# An antibody Fv against the PC4 C-terminal domain-containing protein

A tyrosine at the start of a helix stood out in this site, ringed by hydrophobic side chains from the antibody's heavy chain. It belonged to the target, transcriptional coactivator p15 (PC4) C-terminal domain-containing protein.

Target sequence: MGKEVTFEIVKELGVLSEGKNGWTKQVNIVKWNNGKPKLDIRDWNEDRSKMGKGITLNYDDVQLLFDILEDCKDDLDI

Starting Fv: VH: QVQLVQSGSELKKPGASVKVSCKASEYNITDSPMNWVKQAPGQGFEWMGWILALLEEITYAQGFTGRFVFSLDTSVSTAYLQISSLKAEDTATYYCANQSRNYLGYWGQGTTVTVSS VL: DVVMTQTPPSLPVNPGEPASISCRSSQSLNKKIKRYYVHWYLQKPGQSPQLLIYKASKRASGVPDRFSGSGSGTDFTLKISWVEAEDVGVYFCSQSRGSLITFGGGTKLEIK

In silico complex, binder last:
């Protein structure tokens, strides 16, 4: 039996959307495999016993993403 | 509004240590970077580095990787800069500055450390 | 490391005249991203620095429109379309790259 990916939720930042069967798309600060905390956007089931696909962002990624979204807010009608 | 209030000026001898405090009000100091900046007398600014507790990140700029230590005490909302083995070249005003995105939006009033024999 | 070279180091100006301050980086900043994290600060006498311009060309809240920033690549400029007595102080550019910040050497603006 191989080692599974481990995680620790350091901080819950918010929920972006609700999916089926109690799944939600969440924004959290997560430590993966005892690594340093990073921002993580991912689908989770209700008790976080199961995880979906997602993306992990370091601090520079978060800053640039915010600037990209701010710059194109008119294109997105927001 | 975020306010950063620093400890008072210090007069020190070479070889001593100093610990500058930076108390933040109306703000959670764990969730955004706290920067330290040195301004030697009559000179410009040197970025010393930053600390971001949420991501367990401490970065020291080149030239500040030895005698300089950043820390936080979240129970009193205070950041610290400790400088050990003080040298005459450490004579400067030291600022804490809260980073907003990628610029330094809120600055403390500065703490002048004078090192003289 | 990125070195920011700021000129001139001293800028005496008559009130009502324009002023221009230059910053040049040792490396082309954010070439592929095409976003320039170059910022300008003013330190008035006896005060902490205050932000004037961020991301090369955006004015901070409360900053008069006689202040403007421009530039790309390695060359960045702060312009004051006309100088007032309250503008006296030391101006600094800065850049950030990969969470590292460097400052220009500063420009002392004085009234003649």
């Amino acid at each position: 039996m191989g080692k599974e990916v481990t995680f620790e939720i350091v901080k819950e930042l918010g929920v972006l959307s609700e999916g089926k069967n109690g799944w939600t798309k969440q924004v959290n600060i997560v430590k993966w495999n005892n690594g340093k905390p990073k921002l993580d956007i991912r689908d989770w089931n209700e008790d976080r016993s199961k995880m979906g696909k997602g993306i992990t962002l370091n601090y520079d990624d978060v800053q640039l993403l915010f600037d990209i979204l701010e710059d194109c807010k008119d294109d997105l009608d927001i | 509004q975020v306010q950063l209030v620093q400890s008072g000026s210090e007069l020190k001898k070479p070889g001593a240590s100093v610990k500058v405090s930076c108390k933040a009000s109306e703000y959670n100091i764990t969730d955004s970077p706290m920067n330290w900046v040195k301004q030697a007398p009559g000179q410009g600014f040197e970025w010393m580095g930053w600390i971001l507790a949420l991501l367990e990140e401490i970065t020291y700029a080149q030239g500040f990787t030895g005698r300089f230590v950043f820390s936080l005490d979240t129970s009193v909302s205070t950041a610290y800069l400790q400088i050990s083995s003080l040298k005459a070249e450490d004579t400067a005003t030291y600022y804490c500055a809260n980073q907003s995105r990628n610029y330094l939006g809120y600055w403390g009033q500065g703490t002048t450390v004078t090192v003289s024999s | 490391d990125v070195v920011m070279t700021q000129t001139p180091p001293s800028l005496p100006v008559n009130p009502g005249e324009p002023a221009s301050i230059s910053c040049r980086s040792s490396q082309s900043l954010n070439k592929k991203i095409k976003r320039y994290y170059v910022h300008w600060y003013l330190q008035k006498p006896g005060q902490s620095p205050q932000l004037l311009i961020y991301k090369a060309s955006k004015r901070a809240s409360g900053v008069p429109d006689r202040f403007s920033g421009s530039g790309s690549g390695t060359d960045f400029t702060l312009k004051i379309s006309w100088v007032e007595a309250e503008d006296v102080g030391v101006y600094f550019c800065s850049q950030s790259r990969g969470s590292l910040i460097t400052f220009g050497g500063g420009t002392k603006l004085e009234i003649k």

Every structure and every effect on binding described here came from computation, not experiment. Numbering is sequential along each chain. H: and L: mark the binder's heavy and light chains, and target residues have no prefix.

The tyrosine, Tyr59, lay against H:Pro33, H:Trp50, H:Leu52 and H:Leu55. Beside it, H:Leu54 covered the strand residues Lys11 and Ile29. Farther along, the helical surface turned acidic, and Asp67, Glu70 and Asp71 faced CDR-H3 and the light chain. Each mutant was made from, and compared with, the best design so far, called the parent sequence.

## CDR-H3 and the helical face

Predicted engagement of the target by the H:Arg101Leu + H:Asn102Asp mutant waned. H:Arg101 had rested on Phe66 and paired with Glu70, while H:Asn102 had grazed Gln63 and Asp67. The mutant could not be placed reliably, but removing a positive charge and adding a negative one plausibly suited this acidic surface poorly.

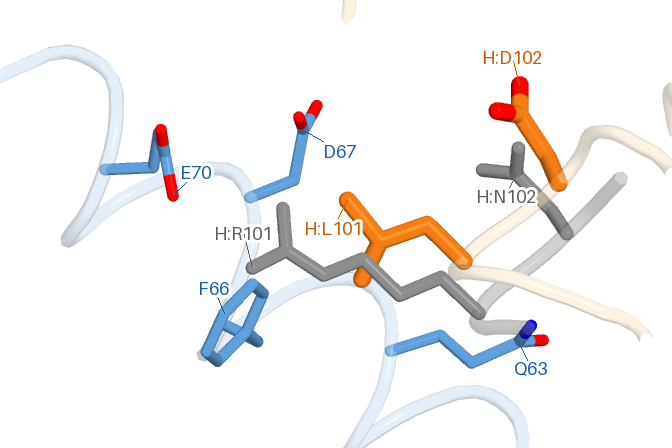
H:Arg101Leu + H:Asn102Asp near Gln63, Phe66, Asp67 and Glu70, with old side chains in gray, new ones in orange and target residues in blue. The close-ups each come from a single predicted structure, whose polar contacts are dashed; some don't hold up in repeat predictions, and the text doesn't count them.

According to the model, H:Asn28Leu + H:Leu52Arg + H:Asn102Met likely diminished binding. H:Asn28, in CDR-H1, had made no lasting contact and H:Asn102 only marginal ones, whereas H:Leu52 had flanked Tyr59. A charge in that hydrophobic cluster was the natural suspect, though with combined swaps and no dependable pose this remained a guess.

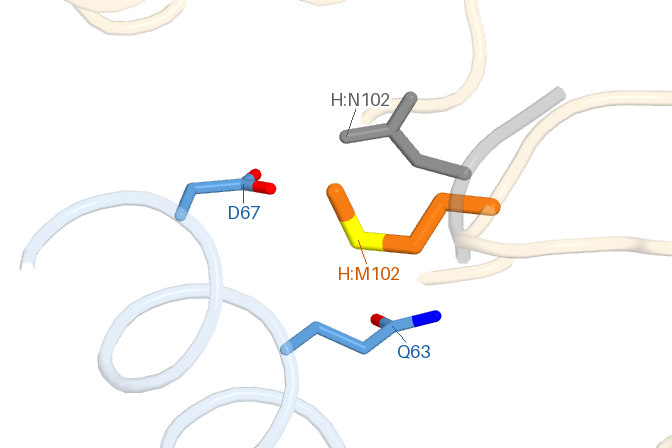
H:Asn102Met beside Gln63 and Asp67.

## The heavy chain around Tyr59

Within the binder, H:Leu55Phe + H:Asn102Thr + L:Lys58Asn increased the predicted affinity. In CDR-H2, H:Leu55 had touched Ile29, Pro37 and Tyr59. The phenylalanine left Pro37, kept the others and added Lys38 and Asn58, suggesting that a broad ring better filled the space between strands and helix. H:Thr102 only brushed Gln63, and L:Asn58, in CDR-L2, lost the lysine's faint contact with Asp71. All three swaps passed into the parent sequence.

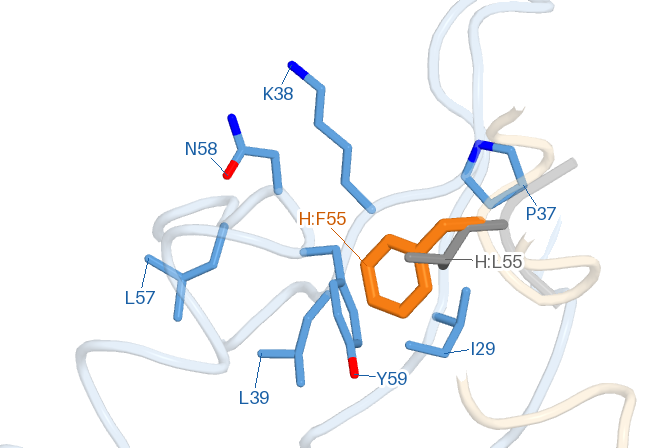
H:Leu55Phe among Ile29, Pro37, Lys38, Asn58 and Tyr59.

For H:Leu52Phe, the computed call was that binding stayed about flat. The ring leaned on Tyr59 as the leucine had, and reached nothing new. Elsewhere, L:Arg35 shifted from Ile68 to Asp67, and backbone hydrogen bonds from H:Arg101 and L:Ser99 disappeared. Either hydrophobic side chain seemed adequate here, and the leucine stayed.

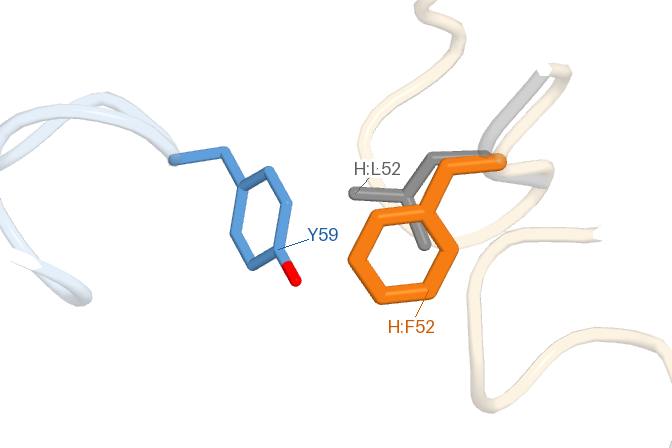
H:Leu52Phe against Tyr59.

Next to the parent sequence, the H:Pro33Ile + H:Arg101Tyr + H:Thr102Leu mutant was predicted to bind worse. H:Ile33, in CDR-H1, still met Tyr59, and H:Leu102 merely skimmed Asp67. H:Tyr101 preserved the contact with Phe66 but lost the salt bridge to Glu70 and a backbone hydrogen bond to Gln63. A ring could apparently replace arginine's packing but not its charge, although the other swaps may have contributed.

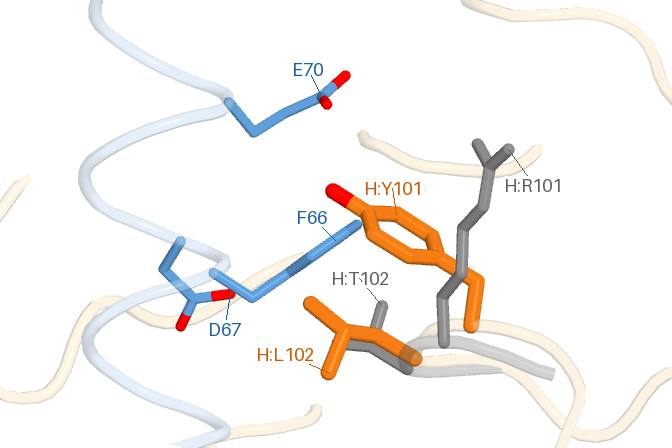
H:Arg101Tyr + H:Thr102Leu near Phe66, Asp67 and Glu70, with the old binder laid onto the new pose.

H:Leu54Gly yielded a far looser binder in the model. The leucine had lain across Lys11 and Ile29, and without it no trustworthy pose emerged. Glycine removed that nonpolar cover and probably also made CDR-H2 more flexible. As a lone swap, it showed how much depended on this position.

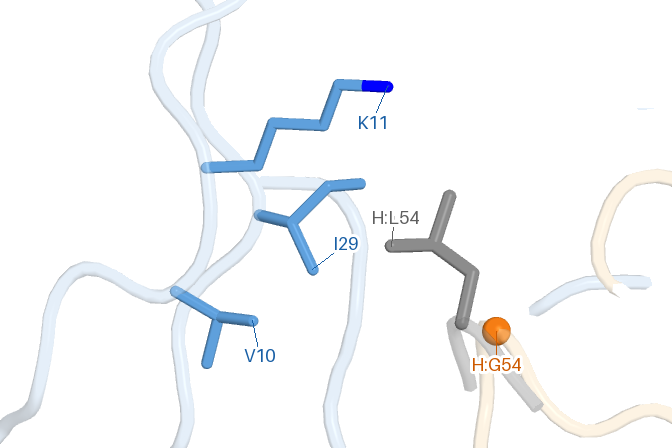
H:Leu54Gly beside Val10, Lys11 and Ile29.

With the reversion H:Phe55Leu, modelled engagement of the target weakened. Leucine kept Ile29, Lys38 and Tyr59 and regained Pro37, but no longer reached Asn58. Because H:Thr102 and L:Asn58 were still present, this mutant isolated the phenylalanine as a contributor to the earlier gain.

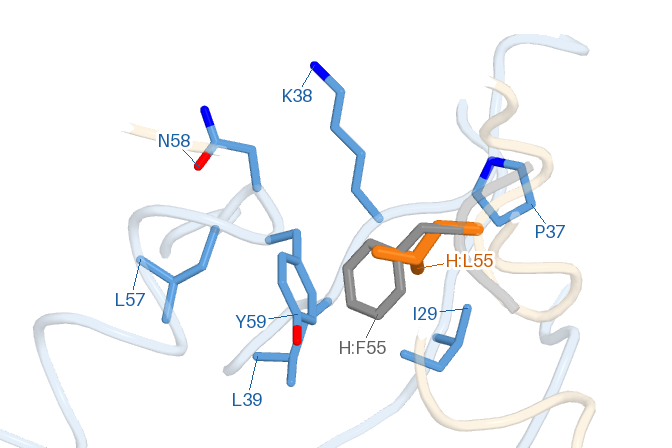
H:Phe55Leu among Ile29, Pro37, Lys38, Asn58 and Tyr59.

From what the model said, H:Leu52Phe + H:Phe55Leu likely reduced binding. H:Phe52 touched only Tyr59, while H:Leu55 gave up Lys38 and Asn58 for Pro37. An aromatic ring elsewhere in the loop evidently could not stand in for H:Phe55.

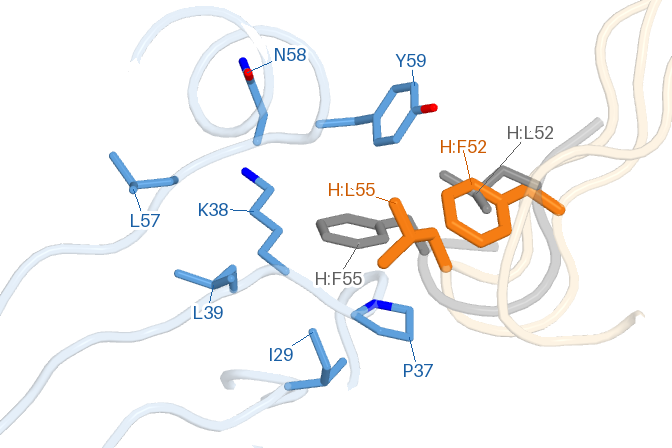
H:Leu52Phe + H:Phe55Leu with Ile29, Pro37, Lys38, Asn58 and Tyr59.

## The light chain and the acidic patch

The L:Lys32Arg + L:Tyr37Arg change, both swaps in CDR-L1, raised the computed affinity. L:Tyr37 had sat against Leu64 and Asp67, hydrogen-bonding to the latter. Arginine let go of Leu64, bonded to the backbone of Asp67 and formed salt bridges with Asp67, Glu70 and Asp71. A long cationic side chain amid clustered carboxylates was the likelier explanation, since neither L:Lys32 nor L:Arg32 held a steady contact, but the swaps were not tested apart. Both joined the parent sequence.

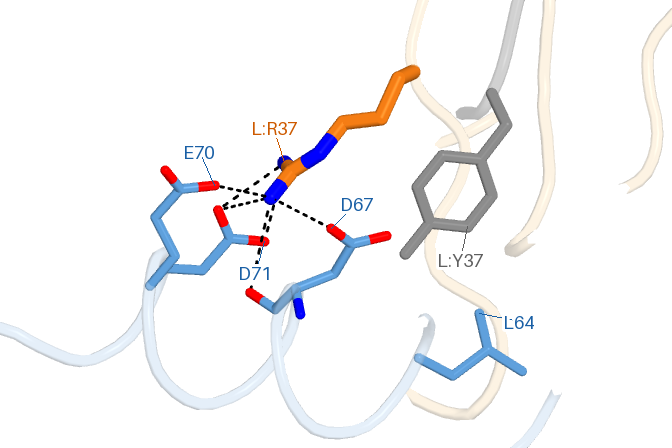
L:Tyr37Arg facing Leu64, Asp67, Glu70 and Asp71.

The call for H:Phe55Leu + L:Arg97Tyr + L:Gly98Lys was that predicted binding went sharply down. H:Leu55 lost Leu39 and Asn58, both of which the ring had been touching. In CDR-L3, L:Arg97 had paired with Asp60 and lain on Leu64, whereas the tyrosine found no stable partner, and L:Lys98 only grazed Asp60. L:Arg37 also lost its bridge to Glu70 and part of its hold on Asp67. The damage was probably shared between the chains.

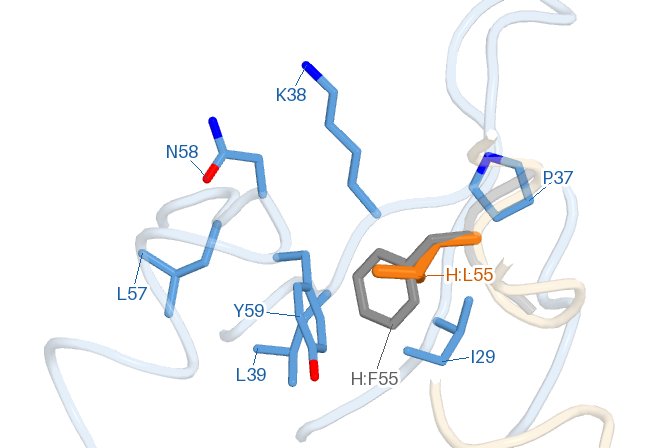
H:Phe55Leu among Ile29, Pro37, Lys38, Leu39, Asn58 and Tyr59.

## CDR-H2 and the light-chain loops

Compared with the parent sequence, the H:Leu52Ala + H:Leu54Val + H:Glu57Asp mutant was expected to bind far worse. Each swap shortened a CDR-H2 side chain. The leucines had covered Tyr59, Lys11 and Ile29, while H:Glu57 by then only brushed Asn58 and Tyr59. The complex could not be modelled with confidence, so lost hydrophobic reach was only an inference, though consistent with H:Leu54Gly.

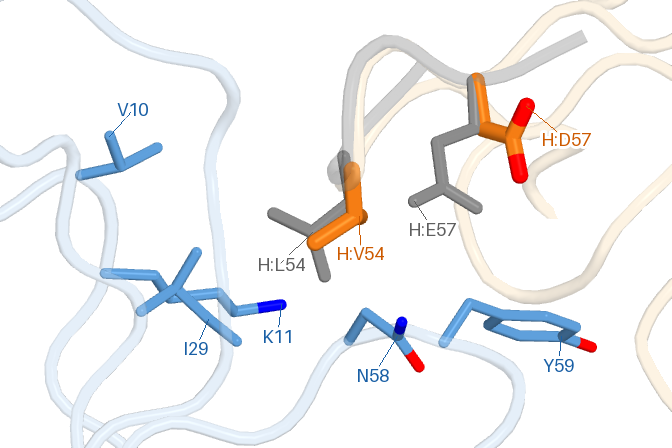
H:Leu54Val + H:Glu57Asp near Val10, Lys11, Ile29, Asn58 and Tyr59.

H:Phe55Leu + L:Arg32Ser gave a much looser predicted binder. Leucine again fell short of Leu39 and Asn58. L:Ser32, like the arginine before it, had no persistent contact, yet nearby L:Arg37 lost its bridges to Glu70 and Asp71. L:Arg32 may have helped indirectly, through charge or loop shape, but its own contacts did not explain the size of the drop.

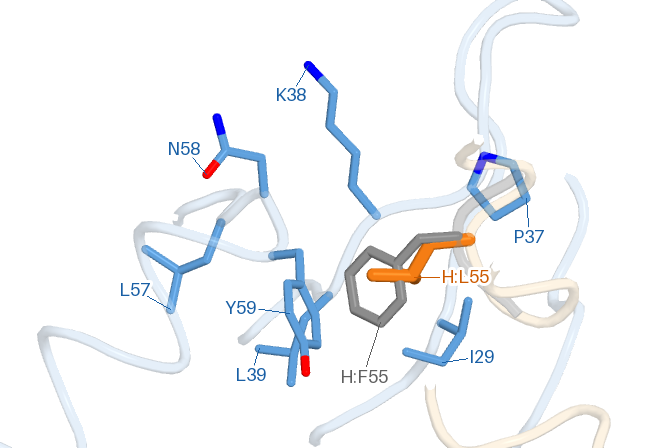
H:Phe55Leu with Ile29, Pro37, Lys38, Leu39, Asn58 and Tyr59.

## Around Asp60

Computed engagement by the H:Glu57Pro + L:Arg97Leu mutant fell steeply. No reliable pose was found. Leucine could not have kept the salt bridge from L:Arg97 to Asp60, and proline may have distorted CDR-H2 even though H:Glu57 had made little contact. The two effects could not be separated.

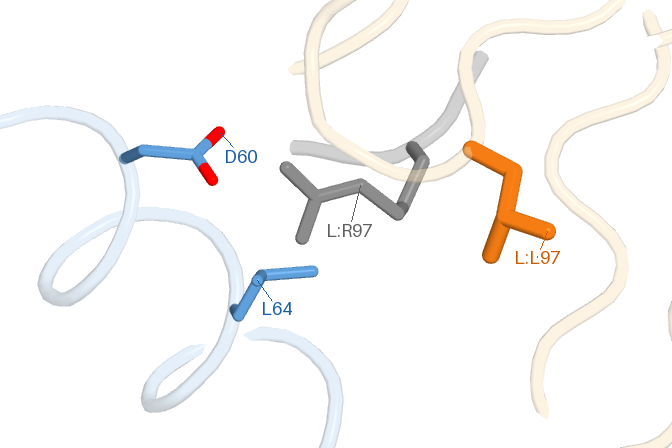
L:Arg97Leu near Asp60 and Leu64, with the mutant laid onto the earlier design's pose.

By the model's account, H:Glu57Gln likely enhanced binding. Where glutamate had just skimmed Asn58 and Tyr59, glutamine hydrogen-bonded to Asp60 and to the backbone of Tyr59. The amide had the same reach, but presumably relieved repulsion from Asp60 while supplying a donor. Elsewhere, L:Lys34 settled against Asp71 and the backbone of L:Gly98 bonded to Asp67, while the L:Arg35 bridge to Asp71 and the L:Ser99 backbone bond to Asp60 were lost. The swap was carried forward.

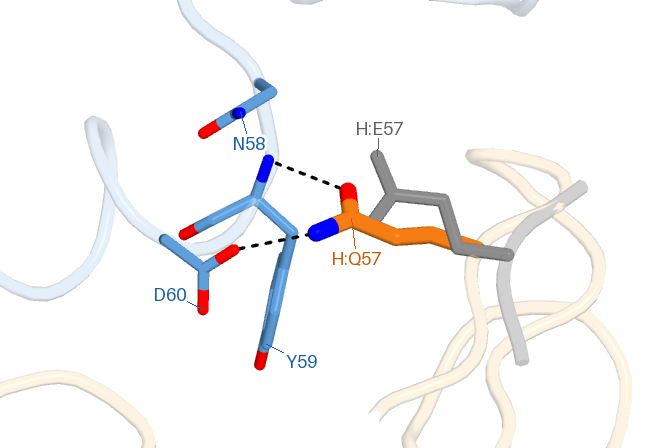
H:Glu57Gln beside Asn58, Tyr59 and Asp60.

The L:Gly98Arg change lowered the predicted affinity. Glycine's backbone bond to Asp67 vanished, and the arginine made only glancing contact with Asp60 and Leu64. H:Gln57 lost its hydrogen bonds too, and H:Phe55 slipped off Val62. Despite the complementary charge, bulk here seemed to shift the binder's seating.

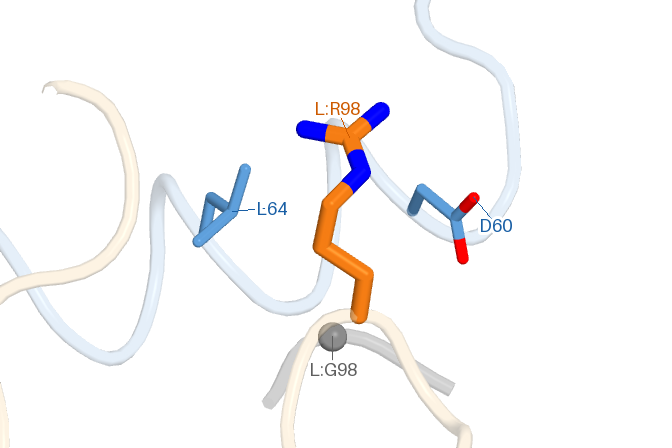
L:Gly98Arg near Asp60 and Leu64, with the old binder laid onto the new pose.

## The whole interface

The best design carried H:Leu55Phe + H:Glu57Gln + H:Asn102Thr + L:Lys32Arg + L:Tyr37Arg + L:Lys58Asn. It was predicted to bind far better than the start, with moderate confidence in the modelled interface.

Final Fv: VH: QVQLVQSGSELKKPGASVKVSCKASEYNITDSPMNWVKQAPGQGFEWMGWILALFEQITYAQGFTGRFVFSLDTSVSTAYLQISSLKAEDTATYYCANQSRTYLGYWGQGTTVTVSS VL: DVVMTQTPPSLPVNPGEPASISCRSSQSLNKRIKRYRVHWYLQKPGQSPQLLIYKASNRASGVPDRFSGSGSGTDFTLKISWVEAEDVGVYFCSQSRGSLITFGGGTKLEIK

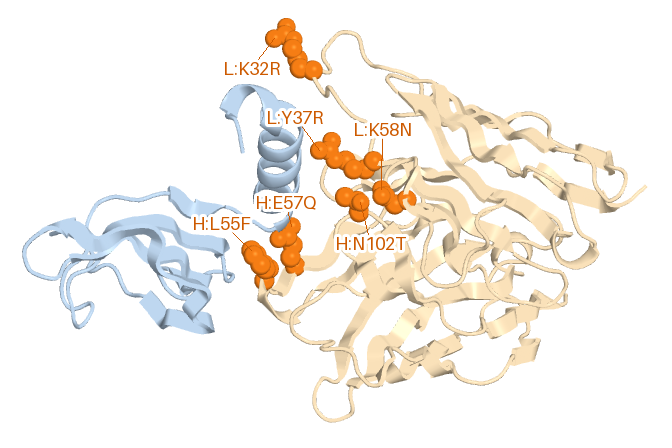
The final complex, with the target in pale blue, the binder in pale orange and side chains that differ from the start as orange spheres.

Around Tyr59 and Ile29, the predictions favored substantial hydrophobic side chains: leucine at H:54, phenylalanine at H:55 and either at H:52, alongside H:Pro33 and H:Trp50. Beside Asp60, they preferred a neutral amide at H:57. Across Asp67, Glu70 and Asp71, they favored designs with arginine at L:37 and H:101, and glycine at L:98, whose backbone met the helix.

They argued against shrinking H:54 or H:55 and against enlarging L:98, even with a positive charge. Less directly, since those swaps came in combinations, they also disfavored a charge at H:52, an acid at H:102, proline at H:57, and giving up the arginines at H:101, L:32 or L:97.